Q: The target is adenine phosphoribosyltransferase, a purine salvage enzyme, from a percomorph fish.

Target sequence: MAESSESKLRLIERHIRAFQNFPKEGILFRDICPILKNPACLTAVMDLLEEHVRNNHQQVDLIVGLDARGFLFGPLLAQRLGVGFVLVRKKGKLPGATVSVAYNLEYGKAEVEVQEDAVTAGQKVLIIDDLLATGGTMHAACELMKKQQAEVLGCMVIVELKDLKGTDRLKDQKVFSLIQY

Starting nanobody: EVQLLESGGGEVQPGGSLRLSCAASGFTSNIRQSSWYRQAPGKQREWVSTIRLGGLMHYAESVKGRFTISRDNAKNTLYLQMSSLRAEDTAVYYCAARVPTPPPPPSSPNRNTMYWGQGTLVTVKP

A model of the two together, with the target as the first chain:
């Protein structure tokens, strides 16, 4: 157990706020915005993500970030690893030819897309977002990468909400989280 | 015919120093990243350090402040200067190089290939 890694996790956890009953009654919302505001904390997050990837996924070709808060961490990780970064967005947000996947929400449906030429067959990708809740968005992103014949090496988030069992939707994937609630 | 050859391993007392070298040959394109990994008996291989083509250096937390990665581009040789060595640094140390691989169909985003050396043993006596 490295004392520096444990110290980084404590710093990160102190910069995650909780808001009861947001956006709805009964929800305890985990806010990661203080991480972004604190340079030492953001560095700690990126250090731990980089170390995880270099230990576990040496052959990664691309980092894929999910709309919108995955875009805050994904490019930083890609730059540290010396690889490219690709956006997965809500349908209708990307120009040019796109490929999409629909998935169910508690109240309705959602759809995510990627530019058709952003990922090529055989590329090895890691998918990153800020938070894993029910796993629906992350699962849809995995399906989208498979549709493009990419190899999904795994999924990464800053915060995992264990009670929502998002990993149950991702049983065929390696899922890494820094902080679990 | 790509080769990575490590050297410089050996036995050292705790608190001691060693310099590892990795000579690269047979590469026809620029090495994008050069790395050191290590594997202790019965453990998973773990990342130690990386130097990127532009010179940016990265270190695992367990070695920060004790190990220094460097590269001599003229000799095509990667180095790891290890100091303040501890028993837990005992491992086989591997050199690795990441090189872009063009895809077989028309040009597309970069893919990569990792090449590995055979390893050099470092033993820090108890």
């Amino acid at each position: 157990m490295a004392e520096s890694s444990e110290s980084k996790l404590r710093l990160i956890e102190r910069h995650i706020r909780a808001f009861q009953n947001f956006p709805k009654e009964g929800i305890l919302f985990r806010d990661i915005c203080p991480i972004l505001k604190n340079p030492a904390c953001l560095t700690a997050v990126m250090d731990l993500l980089e170390e995880h990837v270099r230990n576990n996924h040496q052959q990664v070709d691309l980092i894929v970030g999910l709309d919108a808060r995955g875009f805050l961490f994904g490019p930083l990780l890609a730059q540290r690893l010396g690889v490219g970064f690709v956006l997965v967005r809500k349908k209708g947000k990307l120009p040019g030819a796109t490929v999409s996947v629909a998935y169910n929400l508690e109240y309705g449906k959602a759809e995510v897309e990627v530019q058709e030429d952003a990922v090529t067959a055989g590329q090895k990708v890691l998918i990153i977002d800020d938070l894993l809740a029910t796993g629906g968005t992350m699962h849809a992103a995995c399906e989208l990468m498979k549709k493009q014949q990419a190899e999904v090496l795994g999924c990464m988030v800053i915060v995992e909400l264990k009670d929502l069992k998002g990993t149950d939707r991702l049983k065929d994937q390696k899922v890494f989280s820094l902080i679990q609630y | 015919e790509v080769q990575l050859l490590e050297s410089g391993g050996g036995e050292v007392q705790p608190g001691g120093s060693l310099r590892l070298s990795c000579a690269a040959s047979g590469f026809t394109s620029n090495i994008r990243q050069s790395s050191w990994y290590r594997q202790a008996p019965g453990k998973q291989r773990e990342w130690v350090s990386t130097i990127r083509l532009g010179g940016l250096m990265h270190y695992a937390e367990s070695v920060k402040g004790r190990f220094t990665i460097s590269r001599d581009n003229a000799k095509n040789t990667l180095y790891l200067q290890m100091s303040s060595l501890r028993a837990e640094d005992t491992a086989v140390y591997y050199c690795a190089a990441r090189v872009p691989t063009p895809p077989p169909p028309p040009s597309s985003p970069n893919r990569n290939t990792m090449y590995w050396g055979q390893g050099t043993l470092v033993t820090v006596k108890p």

Where does this binder sit?

A: On charged helices and neighbouring loops. Numbering each chain sequentially, binder Gln33, Trp47 and Thr50 gather around target Arg54, while CDR3 reaches target Asp61 and Gln123. All structures and binding effects here are computed, not measured. The baseline is the best design so far.

Q: Does Arg98Gln improve or worsen binding?

A: It improves predicted binding and is kept. This CDR3 arginine only grazes target Val60 and Val83, and glutamine just brushes Leu81 and Gly82. The benefit may be indirect, as binder Arg52 and Pro109 gain packing against target Gln79 and Gln123, respectively.

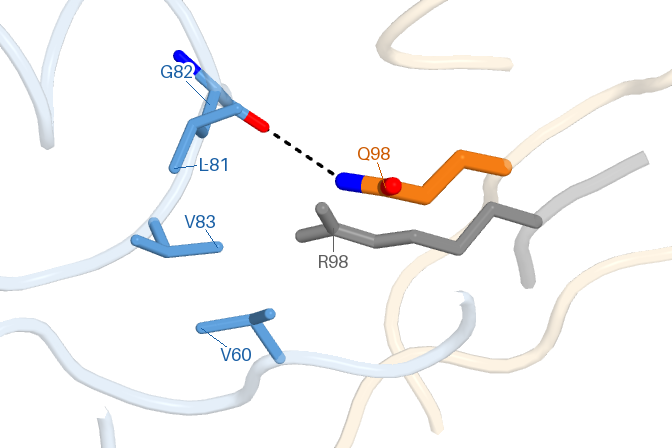
Arg98Gln, with the old side chain gray, the new one orange, and target Val60, Leu81, Gly82 and Val83 blue. Here and below, any dashes link polar atoms that lie close in one sampled model; the description keeps to bonds found in a majority of the models.

Q: After Met114Tyr, how well does the nanobody bind?

A: Better, by prediction, so this becomes the baseline. In CDR3, methionine scarcely reaches target Gln58 and Gln59. Tyrosine rests against Gln59 and hydrogen-bonds to the Val60 backbone, suggesting that a ring with a polar tip suits this loop.

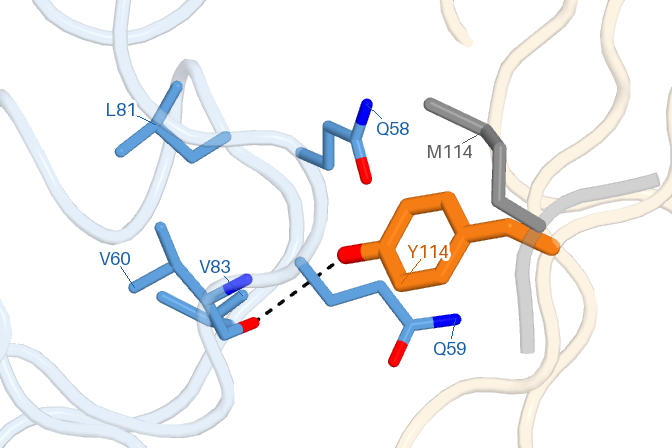
Met114Tyr beside target Gln58, Gln59 and Val60.

Q: How does Asn112Thr affect recognition?

A: Predicted recognition suffers, so asparagine stays. Threonine trades this CDR3 residue's hydrogen bond to the target Gly82 backbone for bonds to Val60 and Asp61. Binder Tyr114 loses its own bond to Val60, so the two may compete.

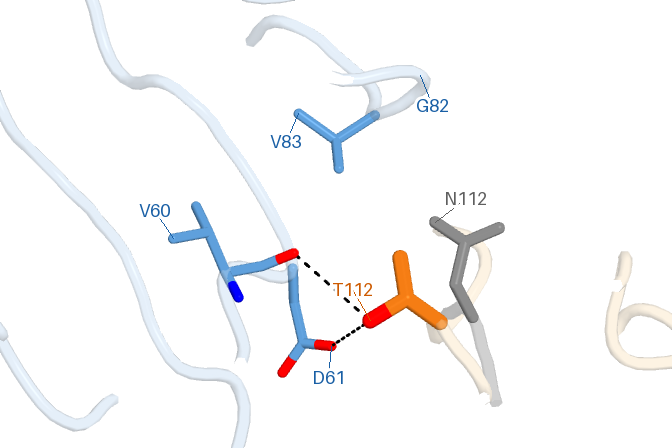
Asn112Thr near target Val60, Asp61 and Gly82.

Q: If we make Gln33Leu, do we lose affinity?

A: Yes, predicted affinity falls sharply, and the mutant has no reliable placement. In CDR1, glutamine hydrogen-bonds to target Arg54 and the Arg80 backbone. Leucine's side chain can do neither, which probably explains the loss.

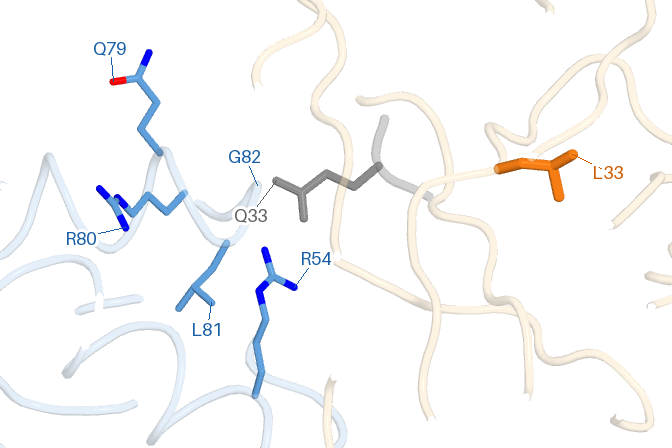
Gln33Leu laid onto the earlier pose, near target Arg54, Arg80 and Leu81.

Q: Does Tyr114Phe gain or lose affinity against the baseline?

A: It loses a great deal of predicted affinity. Phenylalanine lacks the hydrogen bond to target Val60 and only skims Gln58 and Gln59. Binder Arg32 and Gln98 also lose contacts, so the hydroxyl may help seat the surrounding interface.

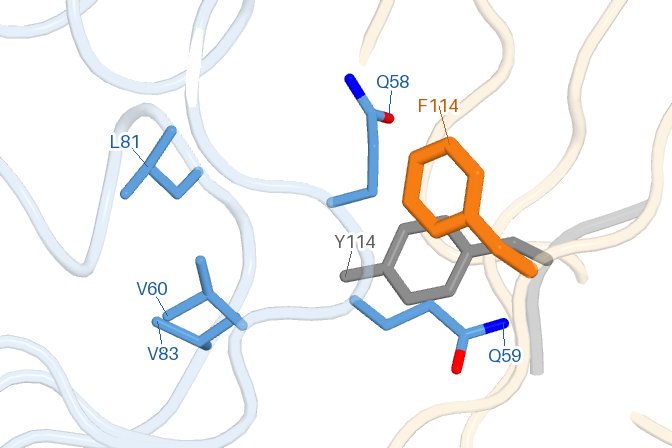
Tyr114Phe beside target Gln58, Gln59 and Val60.

Q: What does Arg32Gly do to binding strength?

A: Computed strength drops steeply, with no convincing binding mode. This CDR1 arginine lies against target Gly82. Glycine removes that packing and may also loosen the loop carrying binder Gln33.

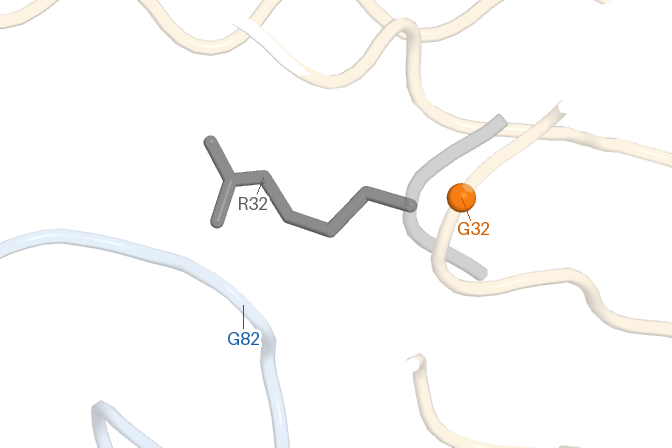
Arg32Gly beside target Gly82.

Q: Does Thr50Trp help or hurt binding?

A: It hurts predicted binding badly, leaving the pose uncertain. The small CDR2 threonine fits against target Arg54, where there is probably no room for tryptophan's double ring.

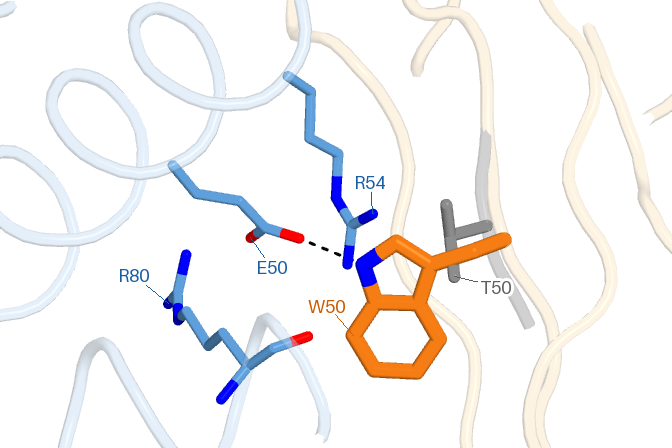
Thr50Trp near target Glu50, Arg54 and Arg80.

Q: How well does the Tyr114Glu mutant bind?

A: Far less well, by prediction, and no dependable complex emerges. Glutamate gives up the ring and hydroxyl that meet target Gln59 and Val60, and its charge may be unwelcome near target Asp61.

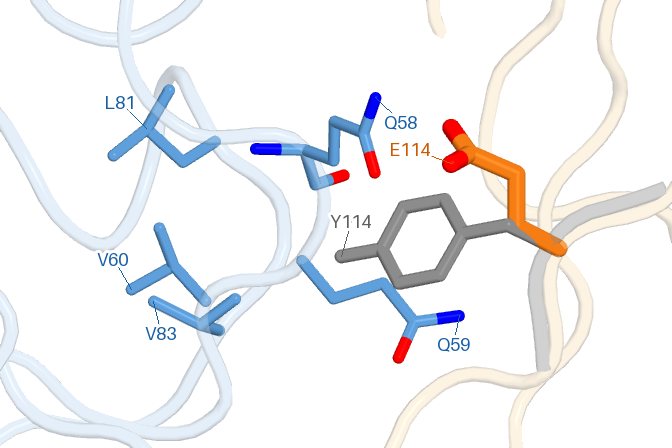
Tyr114Glu laid onto the earlier pose, beside target Gln58, Gln59 and Val60.

Q: What happens to recognition with His58Thr, Gln98Arg and Tyr114Asn together?

A: Predicted recognition suffers greatly, with no trustworthy pose. In the baseline, these positions hydrogen-bond to target Glu50 and the backbones of Leu81 and Val60, respectively. All are changed at once, so no single mutation can be blamed.

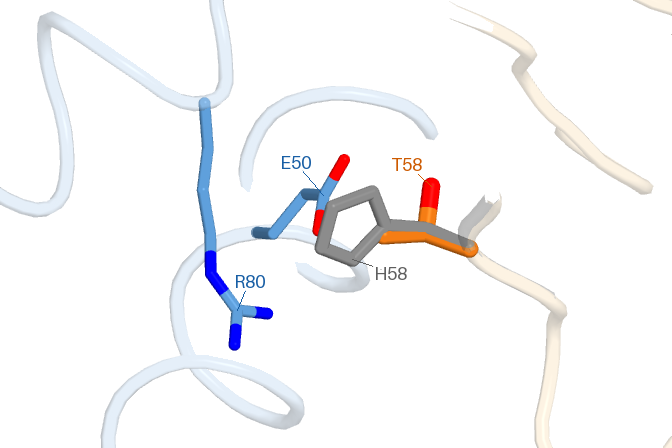
His58Thr laid onto the earlier pose, near target Glu50 and Arg80.

Q: Do we lose affinity with His58Glu alone?

A: Yes, expected affinity plunges, and the binder cannot be placed with confidence. The CDR2 histidine hydrogen-bonds to target Glu50 and leans on both it and Arg80. Glutamate would put one negative charge beside another, probably repelling Glu50.

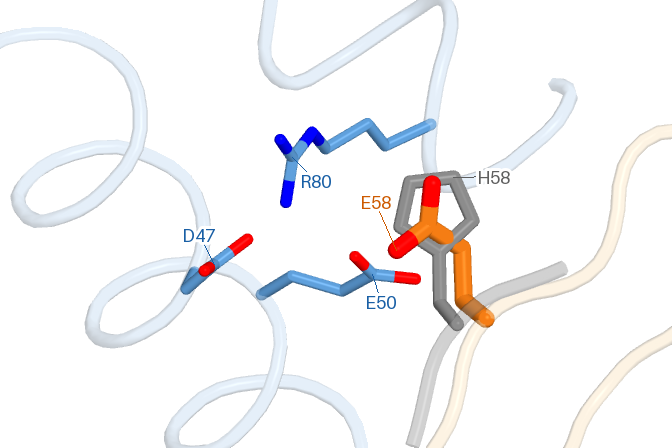
His58Glu near target Asp47, Glu50 and Arg80.

Q: Does combining Pro106Ser, Ser108Gly and Pro109Gly gain or lose affinity?

A: It gains predicted affinity, and all three CDR3 mutations are kept. Position 106 has no lasting contact either way, 108 still grazes target Thr120, and 109 gives up packing against target Leu62, Ala118 and Gln123. Binder Arg52 gains packing against target Arg80. A suppler loop may settle better, but the contacts do not clearly explain the gain or single out a mutation.

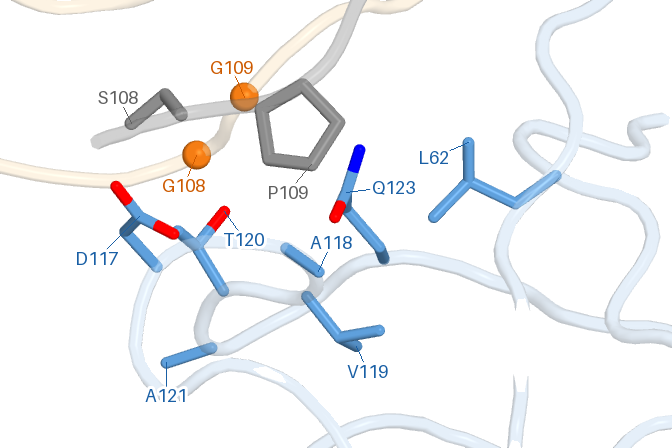
Pro109Gly and Ser108Gly near target Leu62, Asp117, Ala118, Thr120 and Gln123.

Q: What is the impact of Pro103Val on binding strength?

A: Predicted strength is essentially unaffected, so the baseline stands. Neither residue at this CDR3 position steadily touches the target, although binder Asn110 gains packing against target Leu62.

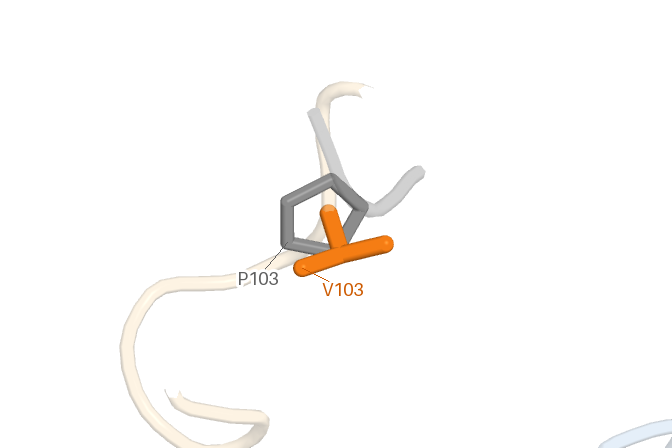
Pro103Val, with no target residue close enough to draw.

Q: On this baseline, does Tyr114Phe improve or worsen binding?

A: It greatly worsens predicted binding again. Phenylalanine packs against target Gln58 and Gln59, while tyrosine here shows only Gln59 packing. The hydroxyl seems important, but its bond to Val60 cannot be the whole explanation.

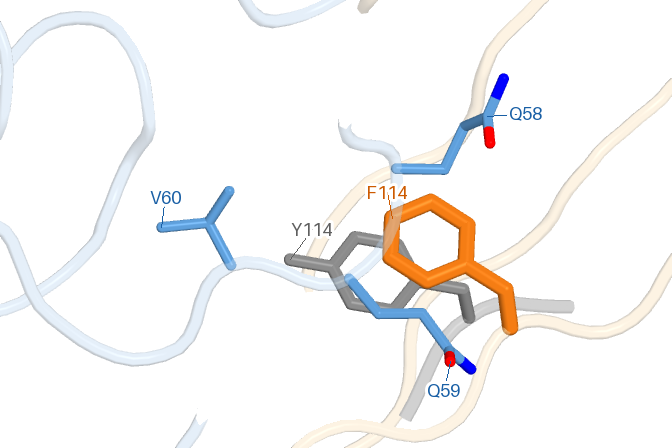
Tyr114Phe with target Gln58, Gln59 and Val60.

Q: After Gly109Gln, how well does the nanobody bind?

A: About as well as before, by prediction, so glycine stays. Where glycine makes only glancing contact, glutamine packs against target Thr120 and hydrogen-bonds to Gln123 and the Asp117 backbone. Binder Asn110 loses its backbone bond to Gln123, perhaps offsetting those additions.

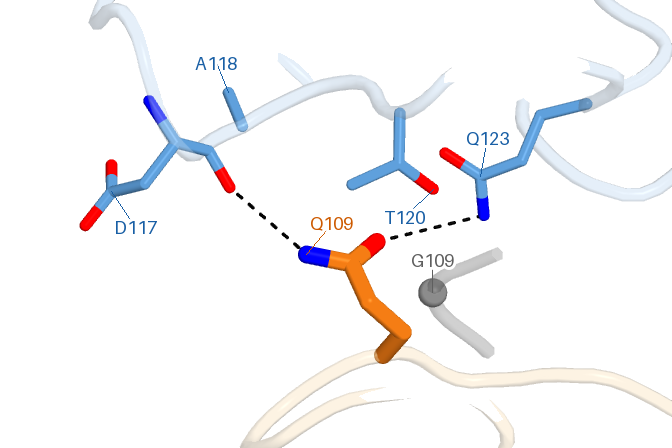
Gly109Gln near target Asp117, Thr120 and Gln123.

Q: How does His58Ser affect recognition?

A: Predicted recognition improves, and serine joins the baseline. It keeps the hydrogen bond to target Glu50 while shedding histidine's packing. The smaller side chain may make room for binder Arg52, which swaps its bond to the target Gln79 backbone for a salt bridge with Glu50, despite approaching the target's positive Arg54.

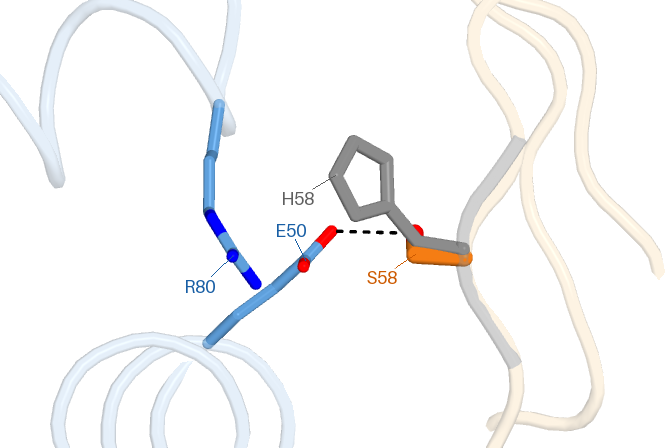
His58Ser beside target Glu50 and Arg80.

Q: If we make Gly109His, Arg111Ser and Tyr114His, do we lose affinity?

A: Yes, modelled affinity falls heavily, and no clear pose remains. Binder Arg111 normally lies against target Asp61 and hydrogen-bonds to the Ala121 backbone, while binder Tyr114 holds target Gln59 and Val60. Replacing either could matter, as could added bulk at 109, but the effects cannot be separated.

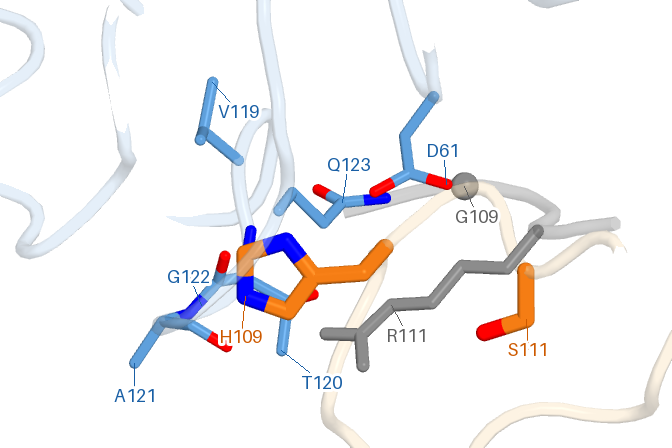
Arg111Ser and Gly109His laid onto the earlier pose, near target Asp61, Thr120, Ala121 and Gln123.

Q: Does the mutant with Asn30Asp, Pro103Val and Asn110Tyr gain or lose affinity?

A: It loses predicted affinity, so the baseline holds. Position 30 in CDR1 still makes no steady contact, and Val103 now meets target Thr120. Tyr110 replaces a faint contact with packing against target Asp61 and hydrogen bonds to Asp61, Gly84 and Gln123. However, binder Arg111 and Asn112 lose their bonds to target Ala121 and Gly82, suggesting that new contacts displace more useful ones.

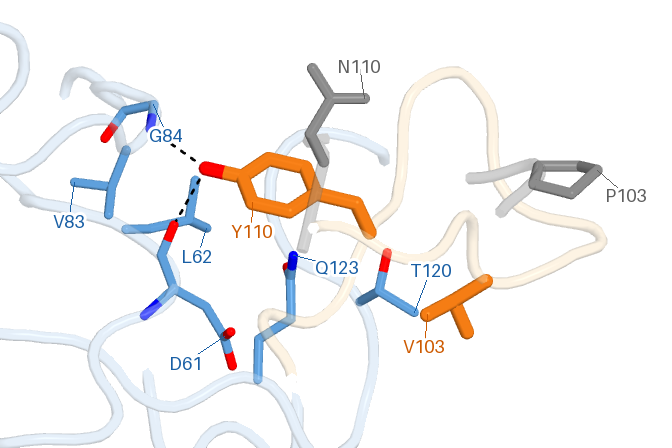
Asn110Tyr and Pro103Val near target Asp61, Gly84, Thr120 and Gln123.

Q: Which design is best overall?

A: The one carrying His58Ser, Arg98Gln, Pro106Ser, Ser108Gly, Pro109Gly and Met114Tyr. It is predicted to bind far better than the starting design, with a confidently modelled interface.

Its sequence: EVQLLESGGGEVQPGGSLRLSCAASGFTSNIRQSSWYRQAPGKQREWVSTIRLGGLMSYAESVKGRFTISRDNAKNTLYLQMSSLRAEDTAVYYCAAQVPTPPPPSSGGNRNTYYWGQGTLVTVKP

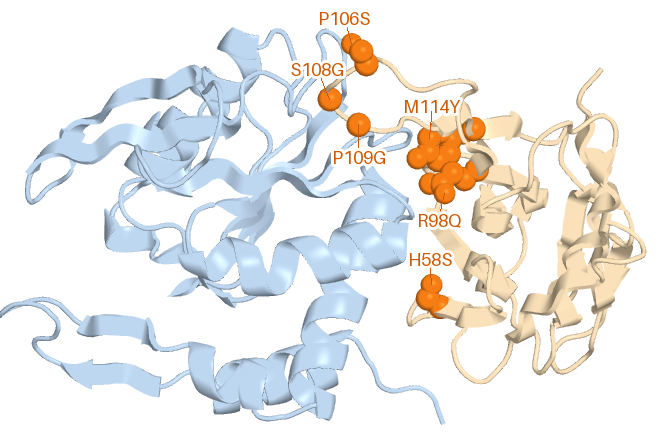
The final complex, with the target pale blue, the binder pale orange and the changed side chains as orange spheres.

Q: What does this target want from a binder?

A: The predictions favor side chains that hydrogen-bond to its exposed backbone: binder Gln33, Gln98, Arg32 and Asn112 along target Arg80 to Gly82, and Tyr114 at target Val60, where even phenylalanine falls well short.

Near target Glu50 and Arg54, they favor small polar residues, binder Thr50 and Ser58, with Arg52 supplying a salt bridge. Framework Trp47 packs on the same helix, and binder Glu61 and Lys64 pair with target Lys8 and Asp47, though these framework positions and Arg52 are untested. In CDR3, Ser106, Gly108 and Gly109 are favored as a set, with Arg111 retained against target Asp61.

They argue against bulk at binder position 50, negative charge at 58 or 114, a nonpolar residue at 33, removing the side chain at 32, and adding CDR3 contacts at the expense of existing backbone bonds.